Antibody Fv design against a tail fiber assembly protein

The target was a tail fiber assembly protein from Enterobacteriaceae, or possibly one domain of it.

Target sequence: MVVNIILWDGEDNGFAKDIDGELIAIPEDIQVGIGWSYDGEKFTSPPEPNKTKEQLIQEANLEKEGRINSANEYMNSKQWPGKAAIGRLKGEELAQYNLWLDYLDALEAVDTSTAPEIDWPQQPE

Starting antibody Fv: VH: QVQLVQSGAEVKKPGASVKVSCKAFGYTFTDDSIHWVRQAPGQGLEWVGWIRTDSGRTRYAQKFQGRVTMTRDTSISTAYMELSRLRSDDTAVYYCARNEYYRRWTLASWGQGTMVTVSS VL: DIQMTQSPSSVSASVGDRVTIACQASQYVYNYLNWYQQRPGKAPQLLIYKIDNLESGVPSRFSGSGSGTDFTLTINSLQPEDFATYYCQQGSDLPLTFGGGTKLEIK

Co-folded model of the target and the binder:
């Protein structure tokens, strides 16, 4: 395992004897980090840490909140709620507003206990 | 070492069905999911569907809904995709791919592919 | 469905060159953008996940960047073994969708 990375001029001033471990030159075209493995030929990065089921559910809950907030922000940016309240939302815009409200309802109903394999509702076009 | 080994090439006539198998090695089969992706000759990648191997829950691309069935046999760590009412434009290499439960919709390990040829 | 548009469809480059491949999603996919490499006659292989994370065993000359809807794969110091087709894939929503692919030819 790579435990340290140093700059060394390659001069043998007794430095190599004082190292606890193996000293391996890194090719100029390869990035290597602490914690990487070495098999005598190539360096391999460490695997990404696994998240717990609880962590995945928590992330999914945050994503659900984010998708709900984005939907509301979009509808507010179009002034649809206000236009609907005073009877000025008509035609295609009214149809779109209804689709976005159905989408919002579907988002709120999402069960995040299946995280991260959640089949999110489709956003309206 | 993770490995997905698929059944051999198939030649079918239009209107027939094909069932491709995907046997998993090197991990706990029921922890993860299996996706099926196809590639027509000289074309890109097209998602066919997904199966959760512990429950058998599935989702299919709309294009295949009604013609594809994905199943699994947990006793032999094997997933299956059956495509019915074959047409010439179903000619493709069909891949299975493993999606680890903690990696959102990420296809980390792929089978070698199964060529399905549909010719009149 | 989220449409993935990949460009260019092909690129010709010399060993040692820097190559960039663009990928655009038709809607926001957050950081759920993956890249695959497919060598001729072989299955695709996962190269990069979540925009910029290299899969185990992938050389550091590969890198990813971008956010939201616009993403880039970069290959620094191109090597002969990098001759392949590259695909982006969004992992935000089902159905999974792929870019049309970029064929990288060495020369």
């Amino acid at each position: 395992m790579v435990v340290n990375i140093i700059l060394w001029d390659g001069e043998d001033n007794g430095f190599a004897k004082d190292i606890d471990g193996e000293l391996i030159a890194i090719p100029e075209d390869i990035q290597v980090g602490i914690g990487w493995s070495y098999d005598g030929e190539k360096f391999t990065s460490p695997p990404e840490p696994n998240k717990t089921k609880e962590q995945l559910i928590q992330e999914a809950n945050l994503e659900k909140e984010g998708r709900i907030n984005s939907a509301n922000e979009y509808m507010n940016s179009k002034q649809w709620p206000g236009k609907a309240a005073i009877g000025r939302l008509k035609g295609e815009e009214l149809a779109q507003y209804n689709l976005w409200l159905d989408y919002l309802d579907a988002l709120e109903a999402v069960d995040t206990s299946t995280a991260p394999e959640i089949d999110w509702p489709q956003q309206p076009e | 070492q993770v490995q997905l080994v698929q059944s051999g090439a198939e030649v079918k006539k239009p209107g027939a069905s094909v069932k491709v198998s995907c046997k998993a090695f090197g991990y706990t089969f029921t922890d993860d999911s299996i996706h099926w992706v196809r590639q027509a000759p000289g074309q890109g990648l097209e998602w066919v569907g997904w199966i959760r191997t512990d429950s058998g829950r599935t989702r299919y691309a709309q294009k295949f809904q009604g013609r594809v069935t994905m199943t699994r046999d947990t006793s032999i760590s094997t997933a299956y995709m059956e495509l019915s009412r074959l047409r010439s434009d179903d000619t493709a290499v069909y891949y299975c791919a493993r999606n680890e439960y903690y990696r959102r919709w990420t296809l980390a390990s792929w089978g070698q592919g199964t060529m399905v040829t549909v010719s009149s | 469905d989220i449409q993935m548009t990949q460009s260019p469809s092909s690129v010709s480059a010399s060993v040692g060159d820097r190559v960039t491949i663009a990928c655009q999603a038709s809607q926001y996919v957050y950081n759920y953008l993956n890249w695959y490499q497919q060598r001729p006659g072989k299955a695709p292989q996962l190269l990069i996940y979540k925009i910029d994370n290299l899969e185990s065993g992938v050389p550091s000359r590969f890198s990813g960047s971008g956010s939201g809807t616009d993403f880039t794969l970069t290959i620094n110091s191109l090597q002969p073994e990098d001759f392949a087709t590259y695909y982006c894939q969004q992992g935000s929503d089902l159905p999974l969708t792929f870019g049309g692919g970029t064929k990288l030819e060495i020369k």

The site combined a target helix bearing Glu63 and Arg67, an acidic loop bearing Glu117 and Asp119, and a loop around Asn50. Binder residues are labelled VH or VL, and unlabelled residues belong to the target. Numbering is sequential along each chain and follows no antibody scheme. All structures and binding outcomes here were computed, and none was measured.

In the starting model, VH Ser33, Trp50, Arg52 and Trp105 surrounded the target's Glu117, while VH Arg59 and VL Leu94 met Asp119. VL Tyr30, Ser92 and Asp93 gathered around the target's Arg67. Each candidate was compared with its parent sequence, the best design up to that point.

1. VL K50Q + VL L94H scored far below the parent sequence and was dropped. VL Lys50 in CDR-L2 had sat near the like-charged Lys51, and VL Leu94 in CDR-L3 had rested against Asp119. Glutamine should ease that repulsion, but the candidate could not be placed reliably on the target, so neither its contacts nor the responsible change could be identified.

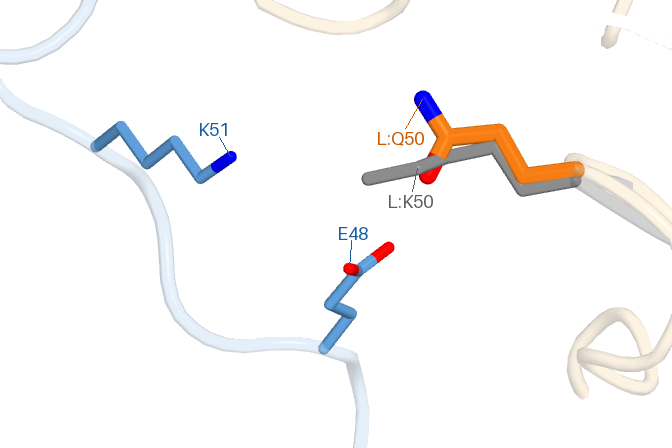
VL K50Q is overlaid on the parent's pose near Glu48 and Lys51, with the old side chain gray, the new one orange and target residues blue. Throughout, dashed lines are the polar contacts of just the one model drawn; the text counts only contacts that most of the models share.

2. VH R59H + VL L94H was a much poorer predicted binder, and the parent sequence stayed. Both changes replaced partners of Asp119, which had formed a salt bridge with VH Arg59 in CDR-H2 and packed against VL Leu94. Histidine is shorter than arginine and mostly neutral, so loss of the charge pair was a plausible cost, although the new complex was too uncertain to confirm it.

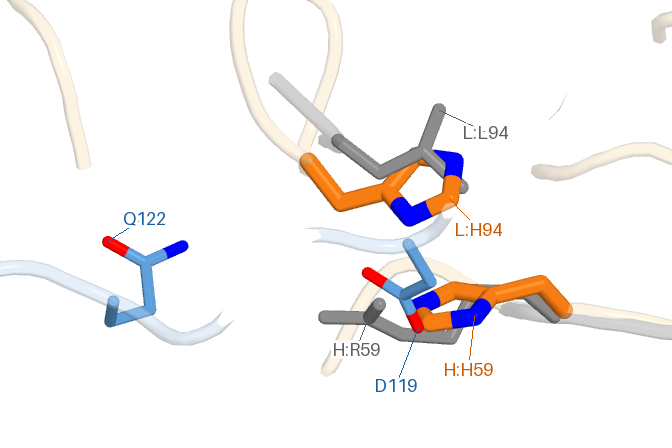
VH R59H and VL L94H are overlaid on the parent's pose beside Asp119 and Gln122.

3. VH Y102T + VL P95L was expected to hurt badly and was set aside. VH Tyr102 in CDR-H3 had lain against Asn50 and hydrogen-bonded to it, whereas VL Pro95 in CDR-L3 had only grazed Gln122. No dependable binding geometry emerged. Threonine may have lacked the reach of tyrosine, or removing proline may have loosened CDR-L3.

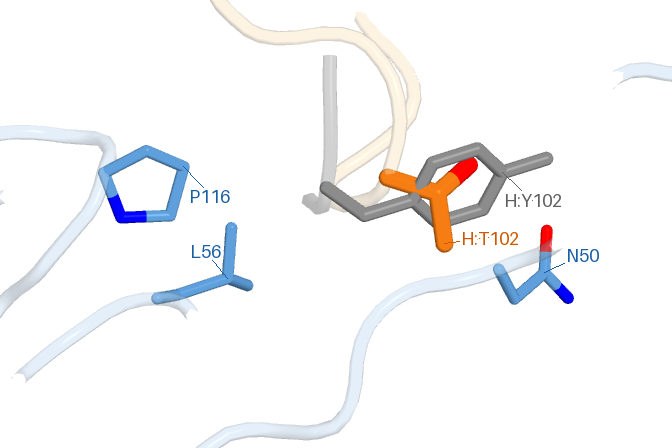
VH Y102T is superimposed on the parent's pose with Asn50, Leu56 and Pro116.

4. VH S33W + VL L94N scored below the parent sequence, which was retained. The small VH Ser33 in CDR-H1 had hydrogen-bonded to Glu117, and tryptophan might have crowded that already well-surrounded glutamate. Asparagine also offered less nonpolar surface than VL Leu94 had presented to Asp119. Both explanations remained tentative because the candidate's placement was unreliable.

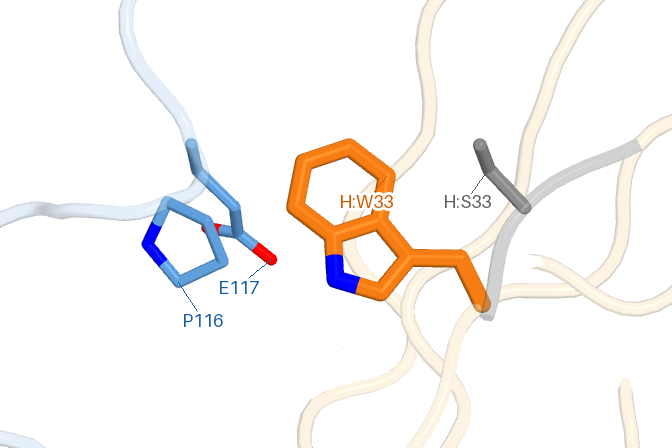
VH S33W is shown with Pro116 and Glu117.

5. VH R104A + VL D93N was a better predicted binder and became the parent sequence. VH Arg104 in CDR-H3 had formed a salt bridge with Glu63 but also lay near the positive Arg67; the alanine instead nestled against Pro116. In CDR-L3, VL Asn93 exchanged the aspartate's salt bridge to Arg67 for a hydrogen bond and also bonded to the backbone of Trp120 and Pro121. Unlike a carboxylate, an amide can donate hydrogen bonds to backbone carbonyls. The Fv shifted, bringing VL Tyr32 onto Glu63 and VL Gln27 to Gln123, while packing was lost between VH Tyr102 and Asn50 and between VL Tyr49 and Glu48. Reduced repulsion and new hydrogen bonds may have outweighed the lost salt bridges, but neither change was tested alone.

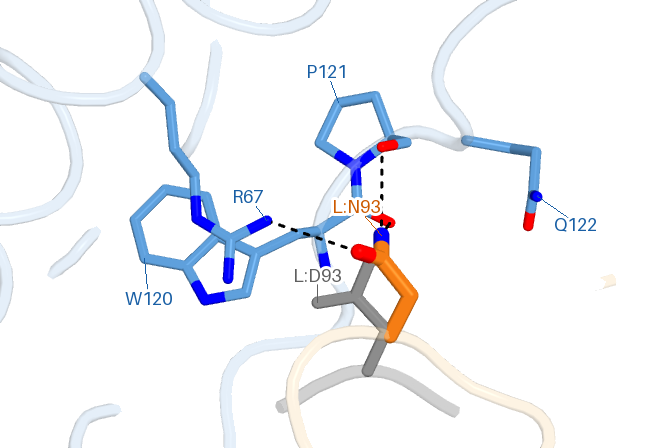
VL D93N is shown with Arg67, Trp120, Pro121 and Gln122.

6. VL Q27T + VL N93L was predicted to be harmful and was not kept. In CDR-L1, the shorter VL Thr27 lost the glutamine's hold on Gln123. VL Leu93 leaned on Gln122, but its side chain could not reproduce the hydrogen bonds to Arg67 and the target backbone. As the Fv moved, VH His35 reached Glu117, VH Arg52 met Thr114 and VH Arg57 paired with Asp111. These gains apparently failed to offset the losses, which included VL Tyr32 packing against Glu63 and the VL Ser92 backbone bond to Arg67.

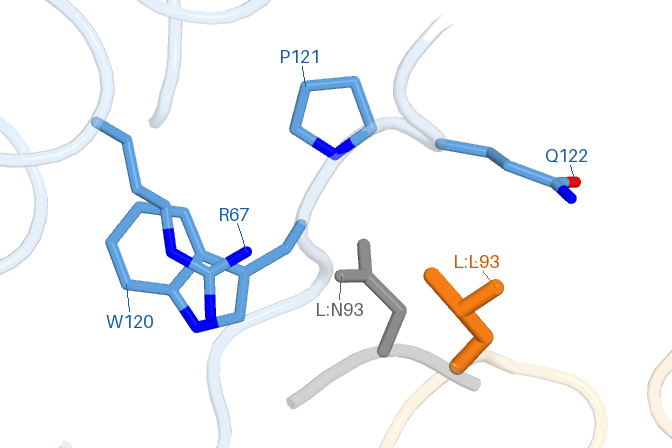
VL N93L appears alongside Arg67, Trp120, Pro121 and Gln122.

7. VL Y30W + VL N31G scored far above the parent sequence, and both CDR-L1 changes were carried forward. Where VL Tyr30 had rested only on Arg67, the tryptophan spread across Gly66, Arg67 and Ser70. Glycine leaves a shallow patch on a helix, which probably suited the broad indole ring. VL position 31 made no lasting target contact before or after, though glycine there might have helped the loop adjust, so the gain could not be assigned to tryptophan alone. Elsewhere, VL Ser56 gained a hydrogen bond to Ser45, and VL Gln27 lost its bond to Gln123.

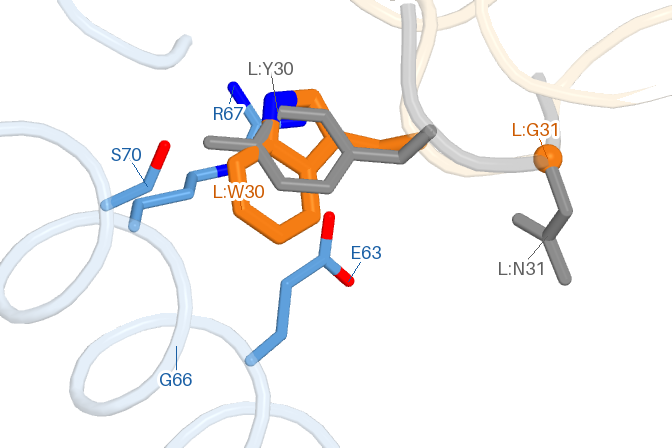
VL Y30W and VL N31G are shown with Glu63, Gly66, Arg67 and Ser70.

8. VH T53P + VH T58I was predicted to be harmless, scoring about level with the parent sequence, which stayed in place. Neither CDR-H2 position engaged the target consistently with either side chain, which may explain the tolerance. The VH Tyr101 hydrogen bond to Asn50 and VH Tyr102 packing against Glu48 disappeared at no evident cost.

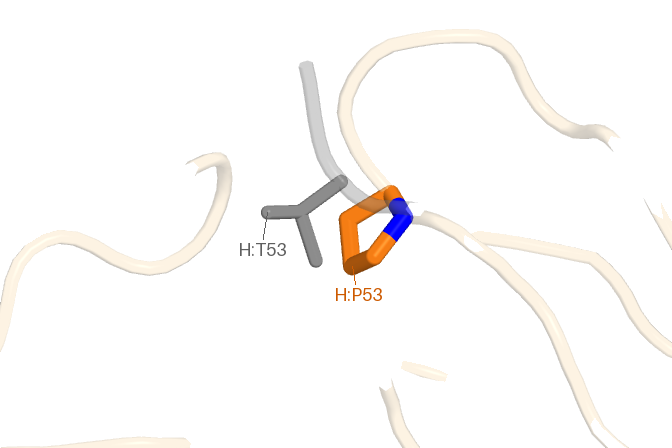
VH T53P is shown, with no target residue close enough to draw.

9. VH R59Y + VL W30E was a far poorer predicted binder and was discarded. The changes removed both the positive charge paired with Asp119 and the indole covering Gly66, Arg67 and Ser70. Glutamate might in principle pair with Arg67, but it offered little packing surface and risked repulsion from Glu63. The modelled complex was too uncertain to show what either new residue did.

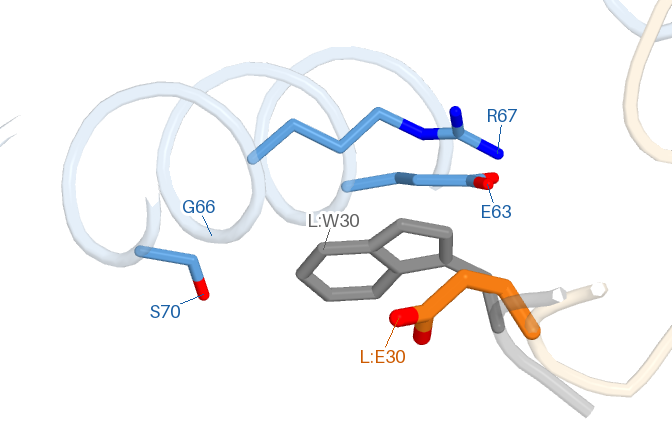
VL W30E is drawn with Glu63, Gly66, Arg67 and Ser70.

10. VH S33Q + VL L94H was expected to hurt, so the parent sequence stood. Locally, both changes looked reasonable: VH Gln33 still hydrogen-bonded to Glu117, and VL His94 replaced packing against Asp119 with a hydrogen bond. VH Arg57 also gained a salt bridge to Glu117, and VL Gln27 bonded to the Gln123 backbone. However, VH Trp50 lost its packing against Glu117, VH Trp105 came away from Ile118, and VL Ser92 lost its backbone bond to Arg67. The new polar contacts seemed to be worth less than the close fit they displaced.

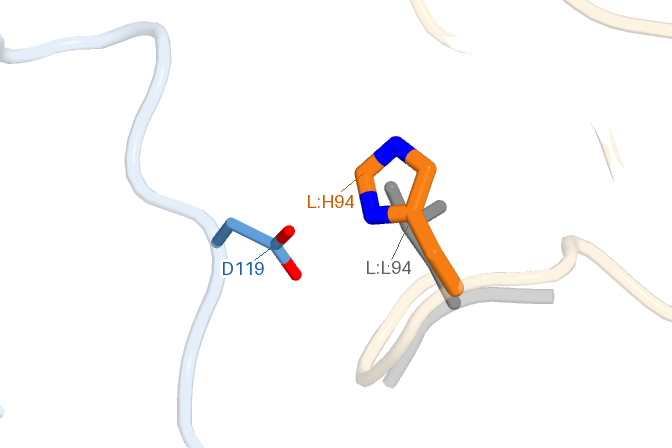
VL L94H is shown beside Asp119.

11. VH S33N + VL S92Y scored far below the parent sequence and went no further. VH Ser33 had bonded to Glu117, and VL Ser92 in CDR-L3 had held Arg67 through both backbone and side chain. Larger residues, particularly tyrosine, may not have fitted where these serines sat, but there was no trustworthy arrangement of the complex in which to check.

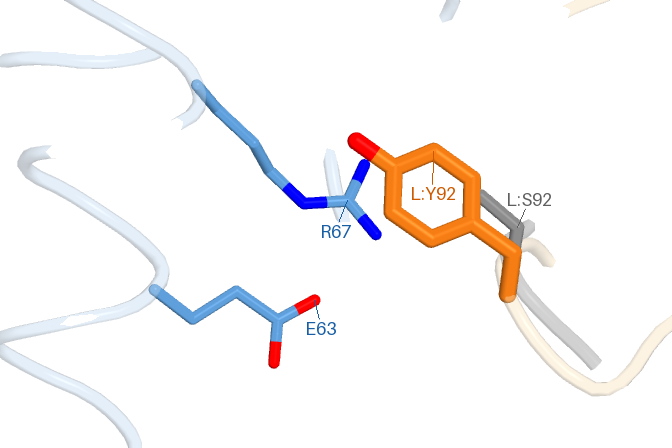
VL S92Y is overlaid on the parent's pose near Glu63 and Arg67.

12. VH N99G + VH A108D was predicted to be helpful and became the new parent sequence. The direct contacts of these CDR-H3 residues did not explain the result: VH position 99 only brushed Glu117 before and after, and VH position 108 had no persistent target partner. The changes may instead have reshaped the loop. VH Tyr101 gave up its bond to Asn50, bonded to the Ala115 backbone and packed against Pro116, while VH Tyr102 moved from Glu48 to Asn50. The bond between VL Ser56 and Ser45 was lost.

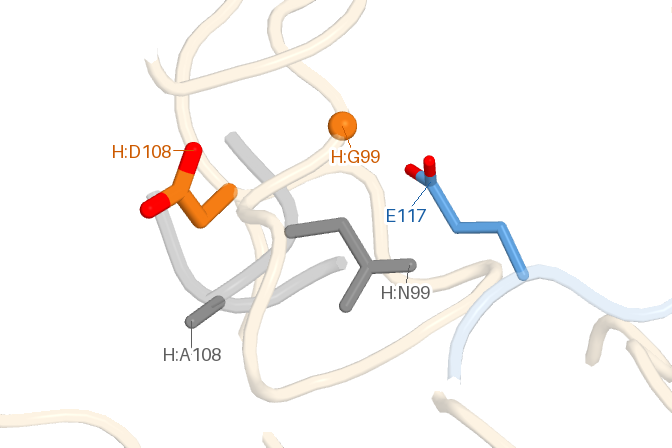
VH N99G and VH A108D are shown with Glu117.

13. VH T106A + VL D52S was predicted to be very harmful and was dropped. Neither VH Thr106 in CDR-H3 nor VL Asp52 in CDR-L2 had made sustained contact with the target, yet the candidate had no reliable binding mode. The contacts offered no explanation, although a role in supporting loop shape was possible.

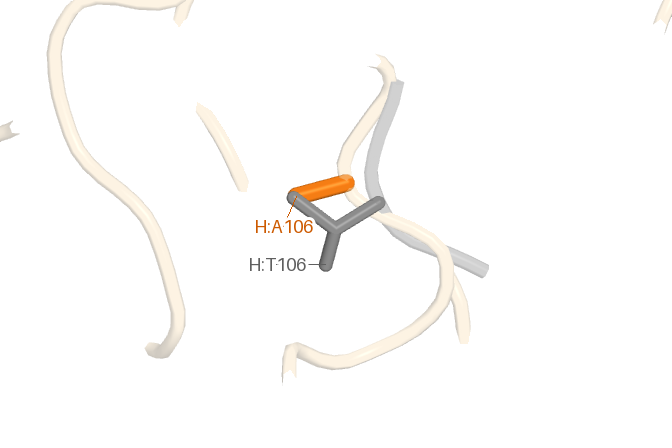
VH T106A is superimposed on the parent's pose, with no target residue near enough to draw.

14. VH Y101R + VL S92T was a much poorer predicted binder, leaving the parent sequence unchanged. VH Tyr101 had packed against Leu56 and Pro116 and hydrogen-bonded to Lys53 and the Ala115 backbone. Arginine removed that ring and could have been repelled by Lys53. Threonine kept the hydroxyl of VL Ser92, but its added methyl group might have disturbed the bonds to Arg67. The candidate's placement was uncertain, and the two effects could not be separated.

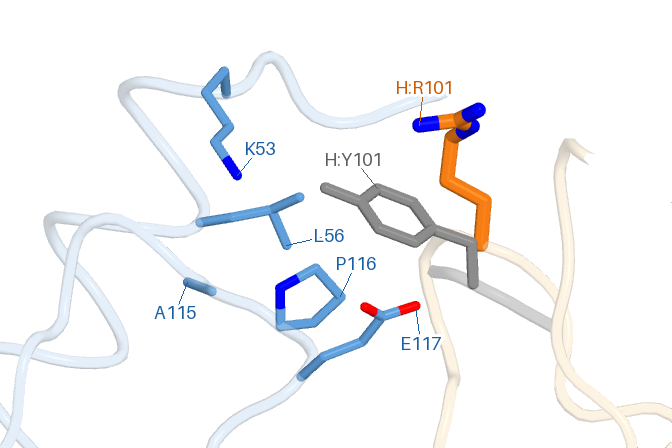
VH Y101R is shown with Lys53, Leu56, Ala115, Pro116 and Glu117.

The best design was candidate 12, which scored far above the starting Fv and had a confidently predicted interface. It carried VH N99G + R104A + A108D and VL Y30W + N31G + D93N.

Final sequence: VH: QVQLVQSGAEVKKPGASVKVSCKAFGYTFTDDSIHWVRQAPGQGLEWVGWIRTDSGRTRYAQKFQGRVTMTRDTSISTAYMELSRLRSDDTAVYYCARGEYYRAWTLDSWGQGTMVTVSS VL: DIQMTQSPSSVSASVGDRVTIACQASQYVWGYLNWYQQRPGKAPQLLIYKIDNLESGVPSRFSGSGSGTDFTLTINSLQPEDFATYYCQQGSNLPLTFGGGTKLEIK

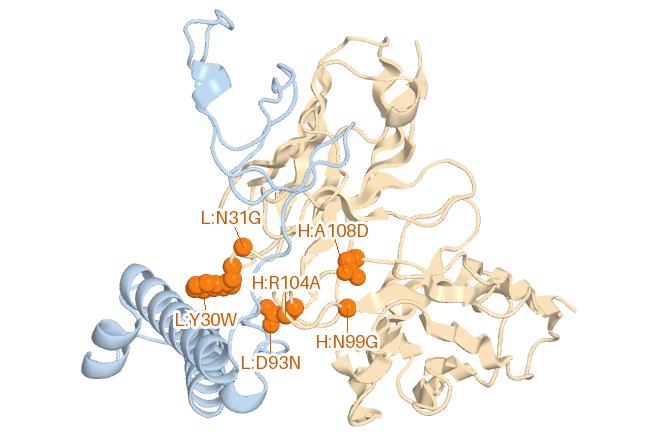
The whole final complex is shown with the target pale blue, the binder pale orange and side chains that differ from the start as orange spheres.

At the acidic loop, the predictions favored positive charge supported by close packing. Glu117 was held by VH Arg52, the small hydroxyl side chain of VH Ser33 and the rings of VH Trp50 and VH Trp105, while Asp119 was held by VH Arg59 and VL Leu94. At the helix, they favored a broad aromatic at VL position 30 beside VL Gly31, with VL Tyr32 on Glu63 and VL Ser92 on Arg67. The preferred design also had an amide at VL position 93 for the backbone of Trp120 and Pro121, a small neutral residue at VH position 104 against Pro116, and VH Tyr101 spanning Leu56 and Pro116.

The predictions disfavored candidates that enlarged the contacting serines, removed the arginine or leucine at Asp119, or replaced interface aromatics with small or charged residues. Extra salt bridges did not guarantee a better predicted binder, and loop positions without direct target contacts were not always safe to change. Because every candidate carried two changes, these preferences were firmer for the pairs than for any single residue.